# Side-chain edits in an antibody Fv against a YlxR domain-containing protein

A binder for this site on a YlxR domain-containing protein faces a mixed surface. Nonpolar side chains lie among acidic residues, an arginine-rich loop and flexible glycine-rich segments, and any polar group buried on binding needs a partner to replace the water it loses.

Target sequence: MRTCVGCRVRAADSELLRVVLVGGDVVPDPRRRMPGRGAWLHPDERCLAKAEKRRAFPRALRAGGAVGVDALRAVLAGGADTGGGIGAGSSRAVEGNRKQVDPS

Starting Fv: VH: QVQLVQSGAEVKKPGASVKVSCKGSGYTFTDSWMHWVRQAPGQRLEWIGEILVMNGDARYNQKFKGRVTLTVDISASTAYMELSSLRSEDTAVYYCARADLVEPIMQIWGQGTLVTVSS VL: DVVMTQSPLSLPVTPGEPASISCRSSQSLVNKDGITFLNWYLQKPGQSPQLLIYGASKRASGVPDRFSGSGSGTDFTLKISRVEAEDVGVYYCMQSLQLPYTFGQGTKVEIK

The predicted pose of the binder on its target:
């Protein structure tokens, strides 16, 4: 069981997408291979928006400052040319607005 | 059509540097990793490193520590691998390979660039 | 580094026969969540490598169903149920669990 950093609801690990910090950007880790501190998120834009509003990613990932979410947003928005869903079996066809993550 | 097109063959002397380019097309260039892999004649494939295209954060095989630099030019949809202090043992075909963020495996490969290092 | 060892290194086949290639890793390729990081590539003569199998057993897009992968932990197998002439080339296993990623020696499959 893990807690989604967006909605703060506990869910089975299989229902959540692991994300990690790579060079100041939040990157999906769907195969859970990447080293470092991770955070967990329902793979949908609603939970992304909640996590952004709460400034959850800098805290959960122990970032020293603002983090980018453009890669994560693109994947969650139905991933333009990524060829599939996001994470393990969750896929949302969502019209998404890309936005830059501000410092909390 | 997803494609990676690499720069042409290079002939270099020991001690020189080489910079190989890899231009991507048919996909969102920034939403991917670019890997570099080489193959010396008759030898196995050898992983060199990877770079997150959107921000240029790179990781390297420590075997090449201090000699390899991976970079990207997003506006040109092009990734680069520069290898310095060349030796004859660096003679190989160098490949770029793309992994998307959803299934991060090296699925799309460039055609390869032969780099020959000889006196 | 994780050492990848293939056998056989050379595999002459007759078209229509099955073929089997073994790959062993020096460490387990399964992470704490049970995901396996073993991939198979084919490099046809004069071509770039092409992905056949990932996650030990999942076929990449466009790969015929005569190719199958199995195994877990440290022991893995690629099978071709009926070899076709277009299947010739060098087959590599590769681990993607730990940096640096590492490949096996290759198995050259050729028509005898």

All structures and effects described here are computed predictions, not measurements. Numbering is sequential along each chain; binder residues carry a VH or VL prefix, and all others belong to the target. Each variant is built on the best design so far, the incumbent, and its edits are kept only if it ranks higher.

## 1. VH D31Y and VL N31W

VH D31 in CDR-H1 grazes A74, while VL N31 in CDR-L1 hydrogen-bonds to the backbone of target R31 and R32. The variant ranks far lower and has no reliable pose. Tryptophan probably cannot reproduce the small amide's bonds, though the tyrosine may also contribute.

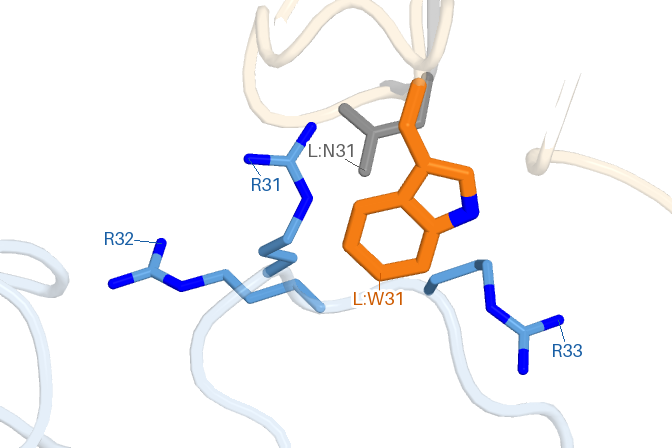
VL N31W beside target R31, R32 and R33, with the old side chain gray, the new one orange and target residues blue. Throughout, dashed lines are the polar contacts of just the one model drawn; some don't hold up in repeat predictions, and the text doesn't count them.

## 2. VH N55D and VH D100S

VH N55 in CDR-H2 hydrogen-bonds to D25 and the backbone of V22 and G23; VH D100 in CDR-H3 brushes T82. These edits are predicted to diminish binding sharply, leaving the contacts uncertain. Aspartate lacks asparagine's side-chain donor and may repel D25.

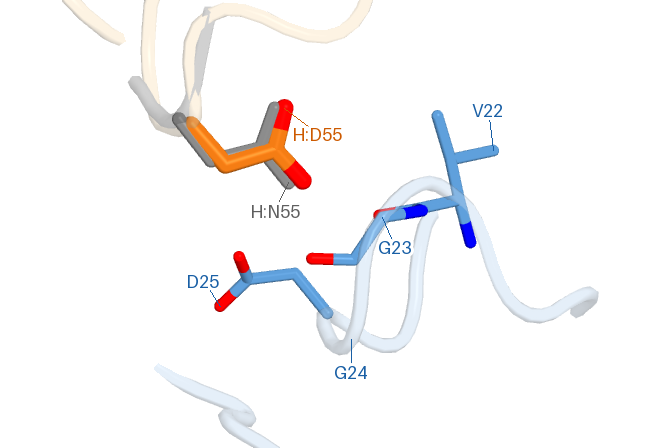
VH N55D with target V22, G23, G24 and D25.

## 3. VH N55K and VH V102E

Lysine replaces the same hydrogen-bonding asparagine, and glutamate replaces a CDR-H3 valine resting against V75, T82 and I86. The pair ranks much lower, with no dependable placement. Lost backbone bonds or a charge in nonpolar surroundings could each be responsible.

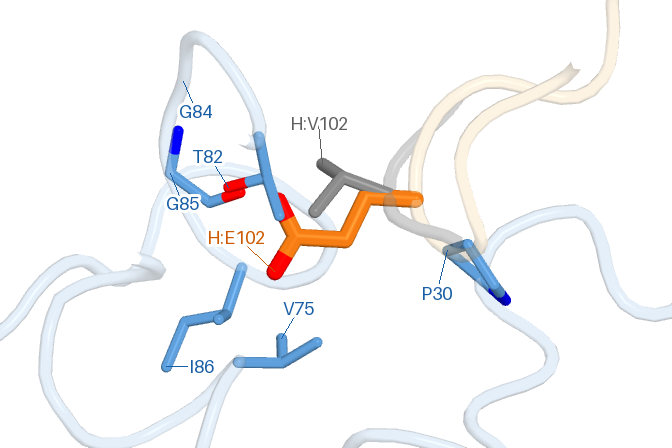
VH V102E near target P30, V75, T82 and I86.

## 4. VH R98K and VL N31L

VH R98 in CDR-H3 has no persistent target contact, whereas VL N31 bonds to the arginine loop's backbone. Predicted binding falls steeply, and the pose is unresolved. Leucine is close to asparagine in size, which points to lost polarity, although the lysine's effect cannot be separated.

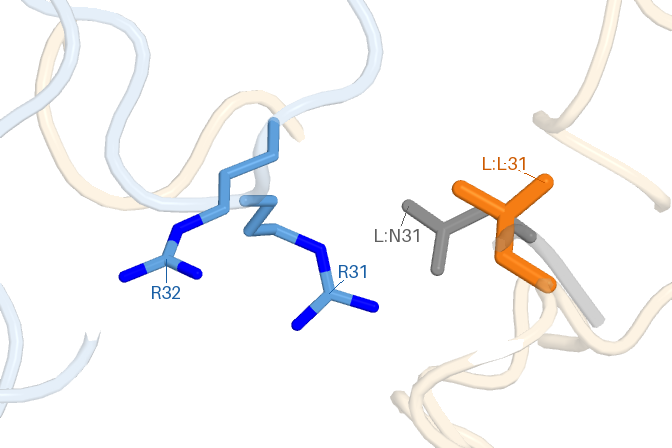
VL N31L beside target R31 and R32.

## 5. VH W33I and VL I35W

VH W33 in CDR-H1 lies against V22 and M34, and VL I35 in CDR-L1 against target R31. The exchange ranks far below the incumbent and yields no trustworthy complex. It may leave a gap at one contact while crowding the other.

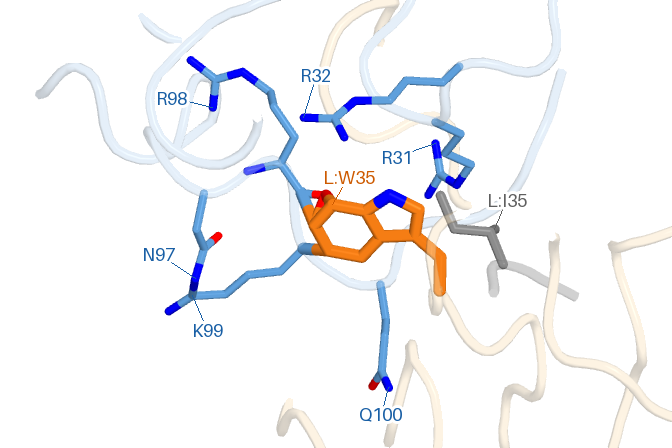
VL I35W with target R31, R32 and N97 to Q100.

## 6. VH L101F and VL G55Q

VH L101 in CDR-H3 contacts A71 and V75; VL G55 in CDR-L2 just reaches target R31. Together the edits greatly diminish predicted binding, and no new contacts can be assigned. Both add bulk, so crowding is plausible.

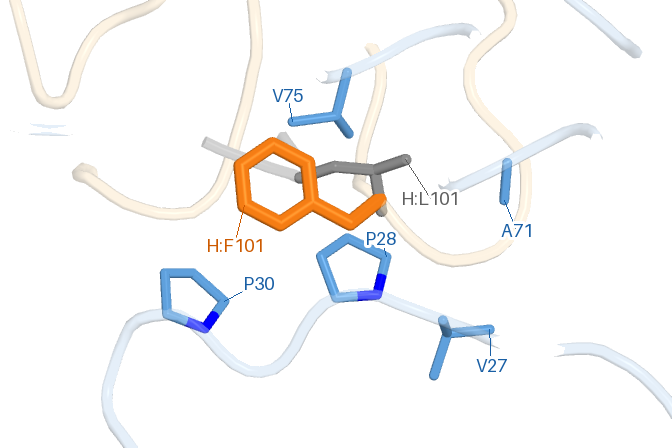
VH L101F among target V27, P28, P30, A71 and V75.

## 7. VL F37K and VL Y54D

VL F37 in CDR-L1 supports target R31 and R33, and framework VL Y54 lightly touches R31. This variant ranks much lower, without a settled pose. Aromatic rings offer good surfaces for arginine, whereas lysine at VL position 37 would probably repel it.

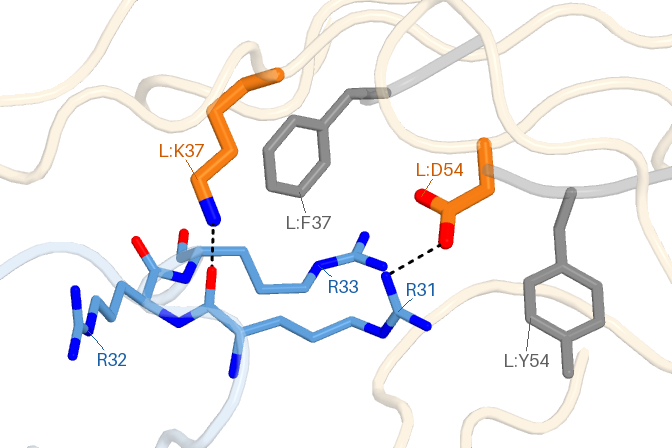
VL F37K and VL Y54D with target R31, R32 and R33.

## 8. VH D31N and VH M54F

VH D31 grazes A74, and VH M54 in CDR-H2 lies against D25 and A71. The variant ranks far higher and becomes the incumbent. In a shifted pose, VH F54 adds D70 to the methionine's contacts, while VH N31 only skims A71 and A74. Broader packing may help, as may removing a negative charge from a loop facing a partly acidic surface; neither edit is tested alone.

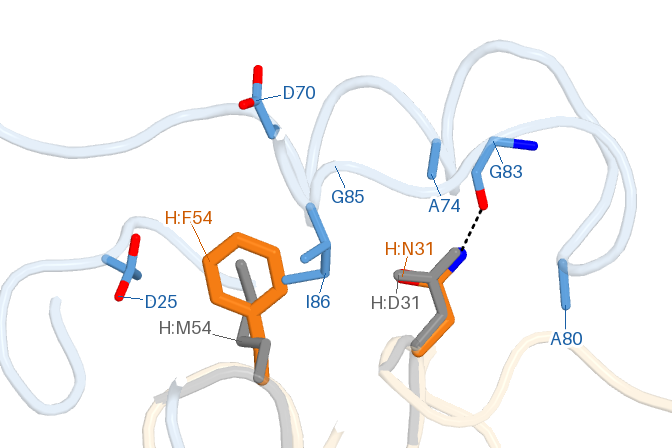
VH M54F and VH D31N with target residues including D25, D70 and A74.

## 9. VH T28S and VL D33I

VH T28 in CDR-H1 makes no lasting contact. VL D33 in CDR-L1 forms a salt bridge with R32, though it also sits near the like-charged D13. The edits are predicted to diminish binding severely, with no clear docking. Losing the bridge probably outweighs any relief from repulsion.

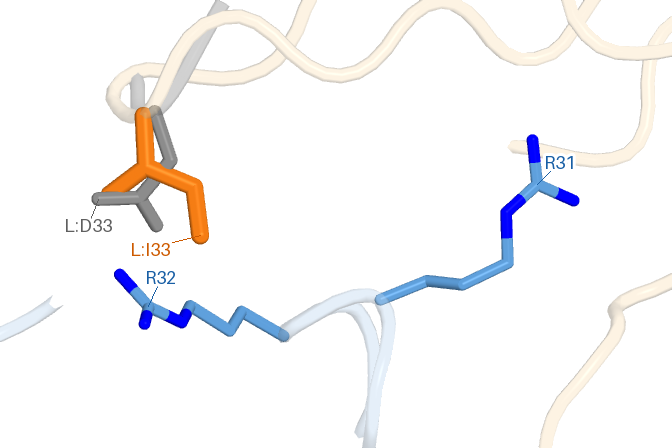
VL D33I beside target R31 and R32.

## 10. VH N31D and VH L52Q

VH N31, which skims A71 and A74, reverts to aspartate, and glutamine replaces the CDR-H2 leucine covering V22. The result ranks far lower, and its contacts are uncertain. An amide likely suits valine poorly, and the restored charge may add to the cost.

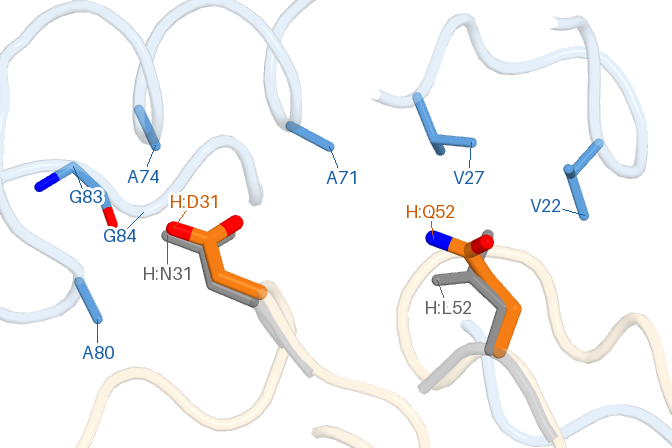
VH L52Q and VH N31D with target residues including V22, V27, A71 and A74.

## 11. VH G26Y and VL I35R

VH G26 in CDR-H1 has no stable target partner; VL I35 leans on target R31. Predicted binding drops sharply, and no convincing pose emerges. The new arginine may repel the basic loop, while replacing glycine could distort CDR-H1.

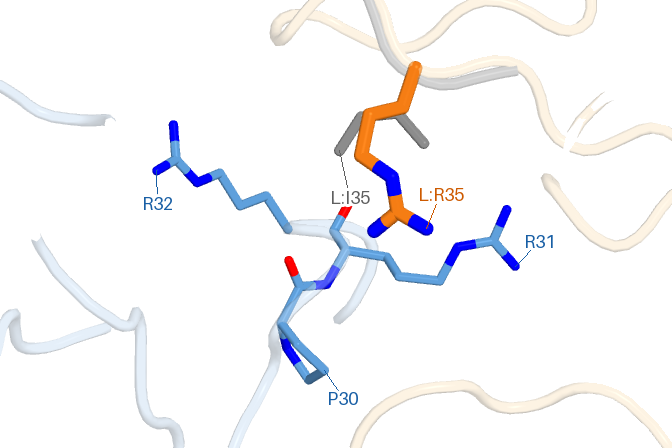
VL I35R near target P30, R31 and R32.

## 12. VH L101E and VL I35V

In this incumbent VH L101 contacts P28 and V75, and VL I35 still meets target R31. The variant ranks much lower and cannot be placed reliably. Burying a carboxylate against nonpolar residues seems the likelier cause, though shortening the isoleucine may also cost packing.

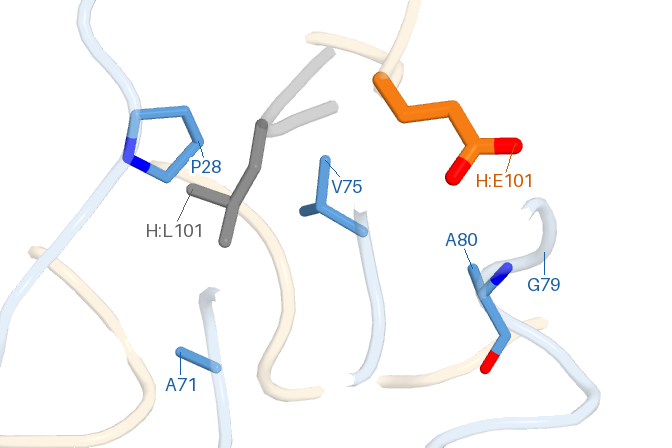
VH L101E among target P28, A71, V75 and A80.

## 13. VH F54I and VH V102L

VH F54 lies against D25, D70 and A71, and VH V102 against V75. The pair is predicted to boost binding, and both edits are carried forward. The Fv adopts a different pose, in which VH I54 keeps the same partners and VH L102 reaches P28 and R92 as well as V75. Leucine's extra reach may explain the gain, and VH position 54 apparently does not require a ring.

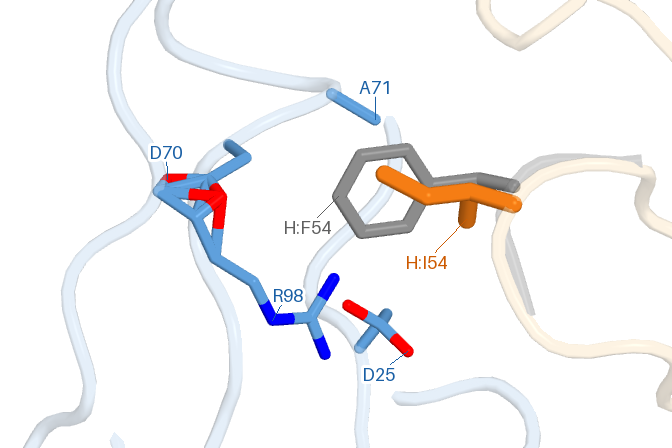
VH F54I with target D25, D70, A71 and R98.

## 14. VH N31L and VH W33L

VH N31 now rests on V75, while VH W33 covers V22 and M34. With leucine at both positions, the design ranks far lower and lacks a dependable pose. Losing the broad indole surface is a reasonable explanation, though the amide may matter too.

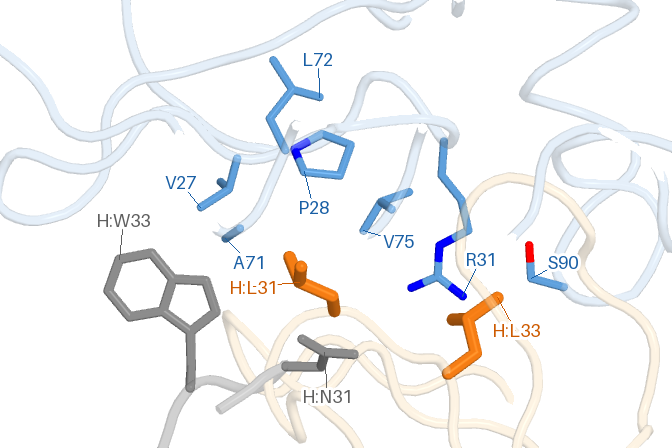
VH N31L and VH W33L with target residues including V27, P28, A71 and V75.

## 15. VH W33Y and VH R59Y

VH W33 contacts V22 and M34, which VH R59 in CDR-H2 only brushes. The tyrosines are predicted to diminish binding greatly, leaving the interface undefined. Even a smaller aromatic may be unable to replace tryptophan, but every substitution there comes with a second edit.

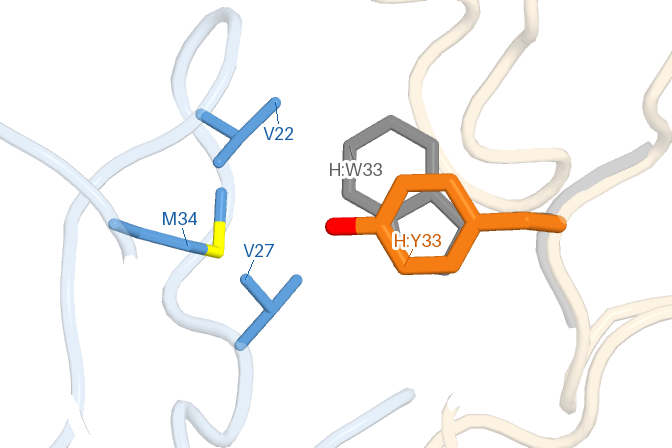
VH W33Y beside target V22, V27 and M34.

## 16. VH L52T and VH R59P

VH L52 sits against V22 and V27; VH R59 has only glancing contact with V22 and M34. This variant ranks much lower, with no credible docking. Threonine probably covers the valines less well, and proline could disrupt the local backbone.

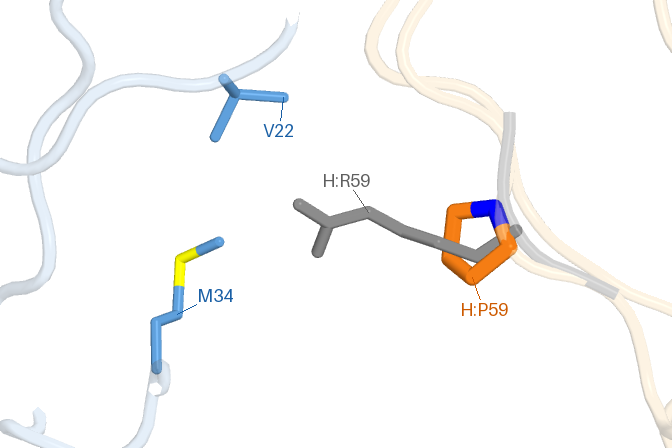
VH R59P near target V22 and M34.

## 17. VH Q107D and VL S96D

VH Q107 in CDR-H3 has no consistent contact, and VL S96 in CDR-L3 grazes target R31 and R33. The variant ranks higher, so both edits stay. VL D96 forms a salt bridge with R31 and a backbone hydrogen bond with R33, while VH D107 meets I86.

As the pose shifts, VH P104 trades packing against target R31 for a backbone hydrogen bond, VL Y54 gains I86, and VH W33 loses V22. Charge pairing is the most plausible benefit; the contact with I86 does not explain why aspartate would suit VH position 107.

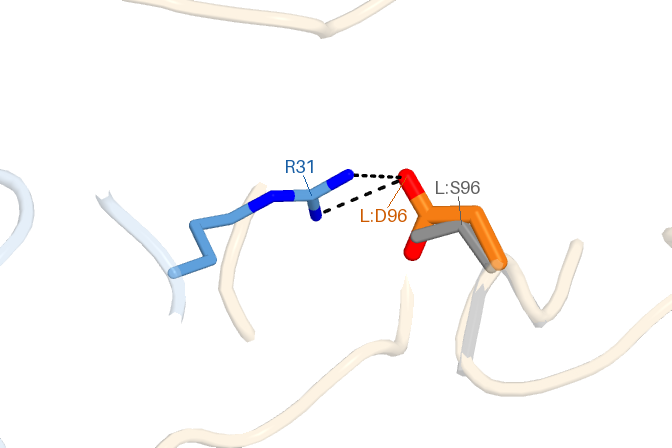
VL S96D beside target R31.

## The highest-ranked design

Variant 17 ranks far above the start and has a confidently predicted interface. It differs from the starting Fv by VH D31N, VH M54I, VH V102L, VH Q107D and VL S96D.

Final Fv: VH: QVQLVQSGAEVKKPGASVKVSCKGSGYTFTNSWMHWVRQAPGQRLEWIGEILVINGDARYNQKFKGRVTLTVDISASTAYMELSSLRSEDTAVYYCARADLLEPIMDIWGQGTLVTVSS VL: DVVMTQSPLSLPVTPGEPASISCRSSQSLVNKDGITFLNWYLQKPGQSPQLLIYGASKRASGVPDRFSGSGSGTDFTLKISRVEAEDVGVYYCMQDLQLPYTFGQGTKVEIK

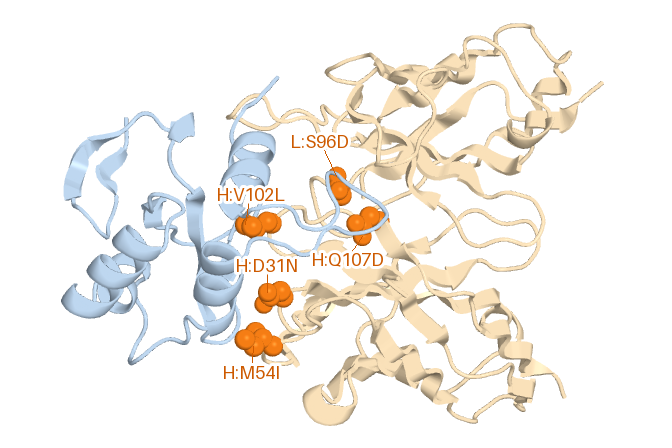
The final complex, with the target pale blue, the binder pale orange and side chains that differ from the start as orange spheres.

## What the predictions favor

Because the edits come in pairs, preferences at single positions are inferences. Around target R31 to R33, the predictions favor acids at VL D33 and VL D96, a small backbone-binding amide at VL N31, and uncharged packing surfaces at VL I35, VL F37 and VL Y101.

Across V22, V27, P28, M34, A71 and V75, they favor fitted nonpolar side chains: the indole of VH W33 and the aliphatic VH L52, VH I54, VH L101 and VH L102. Neutral amides border this patch, with VH N55 bonding to D25 and nearby backbone, and VH N31 resting on V75. CDR-H3 and nearby VL residues also gather around I86, though contacts with that glycine-rich loop vary with the pose.

The predictions argue against charges facing the nonpolar patch, added positive charge beside the arginine loop, smaller replacements for VH W33, and loss of the amides that hold the target backbone.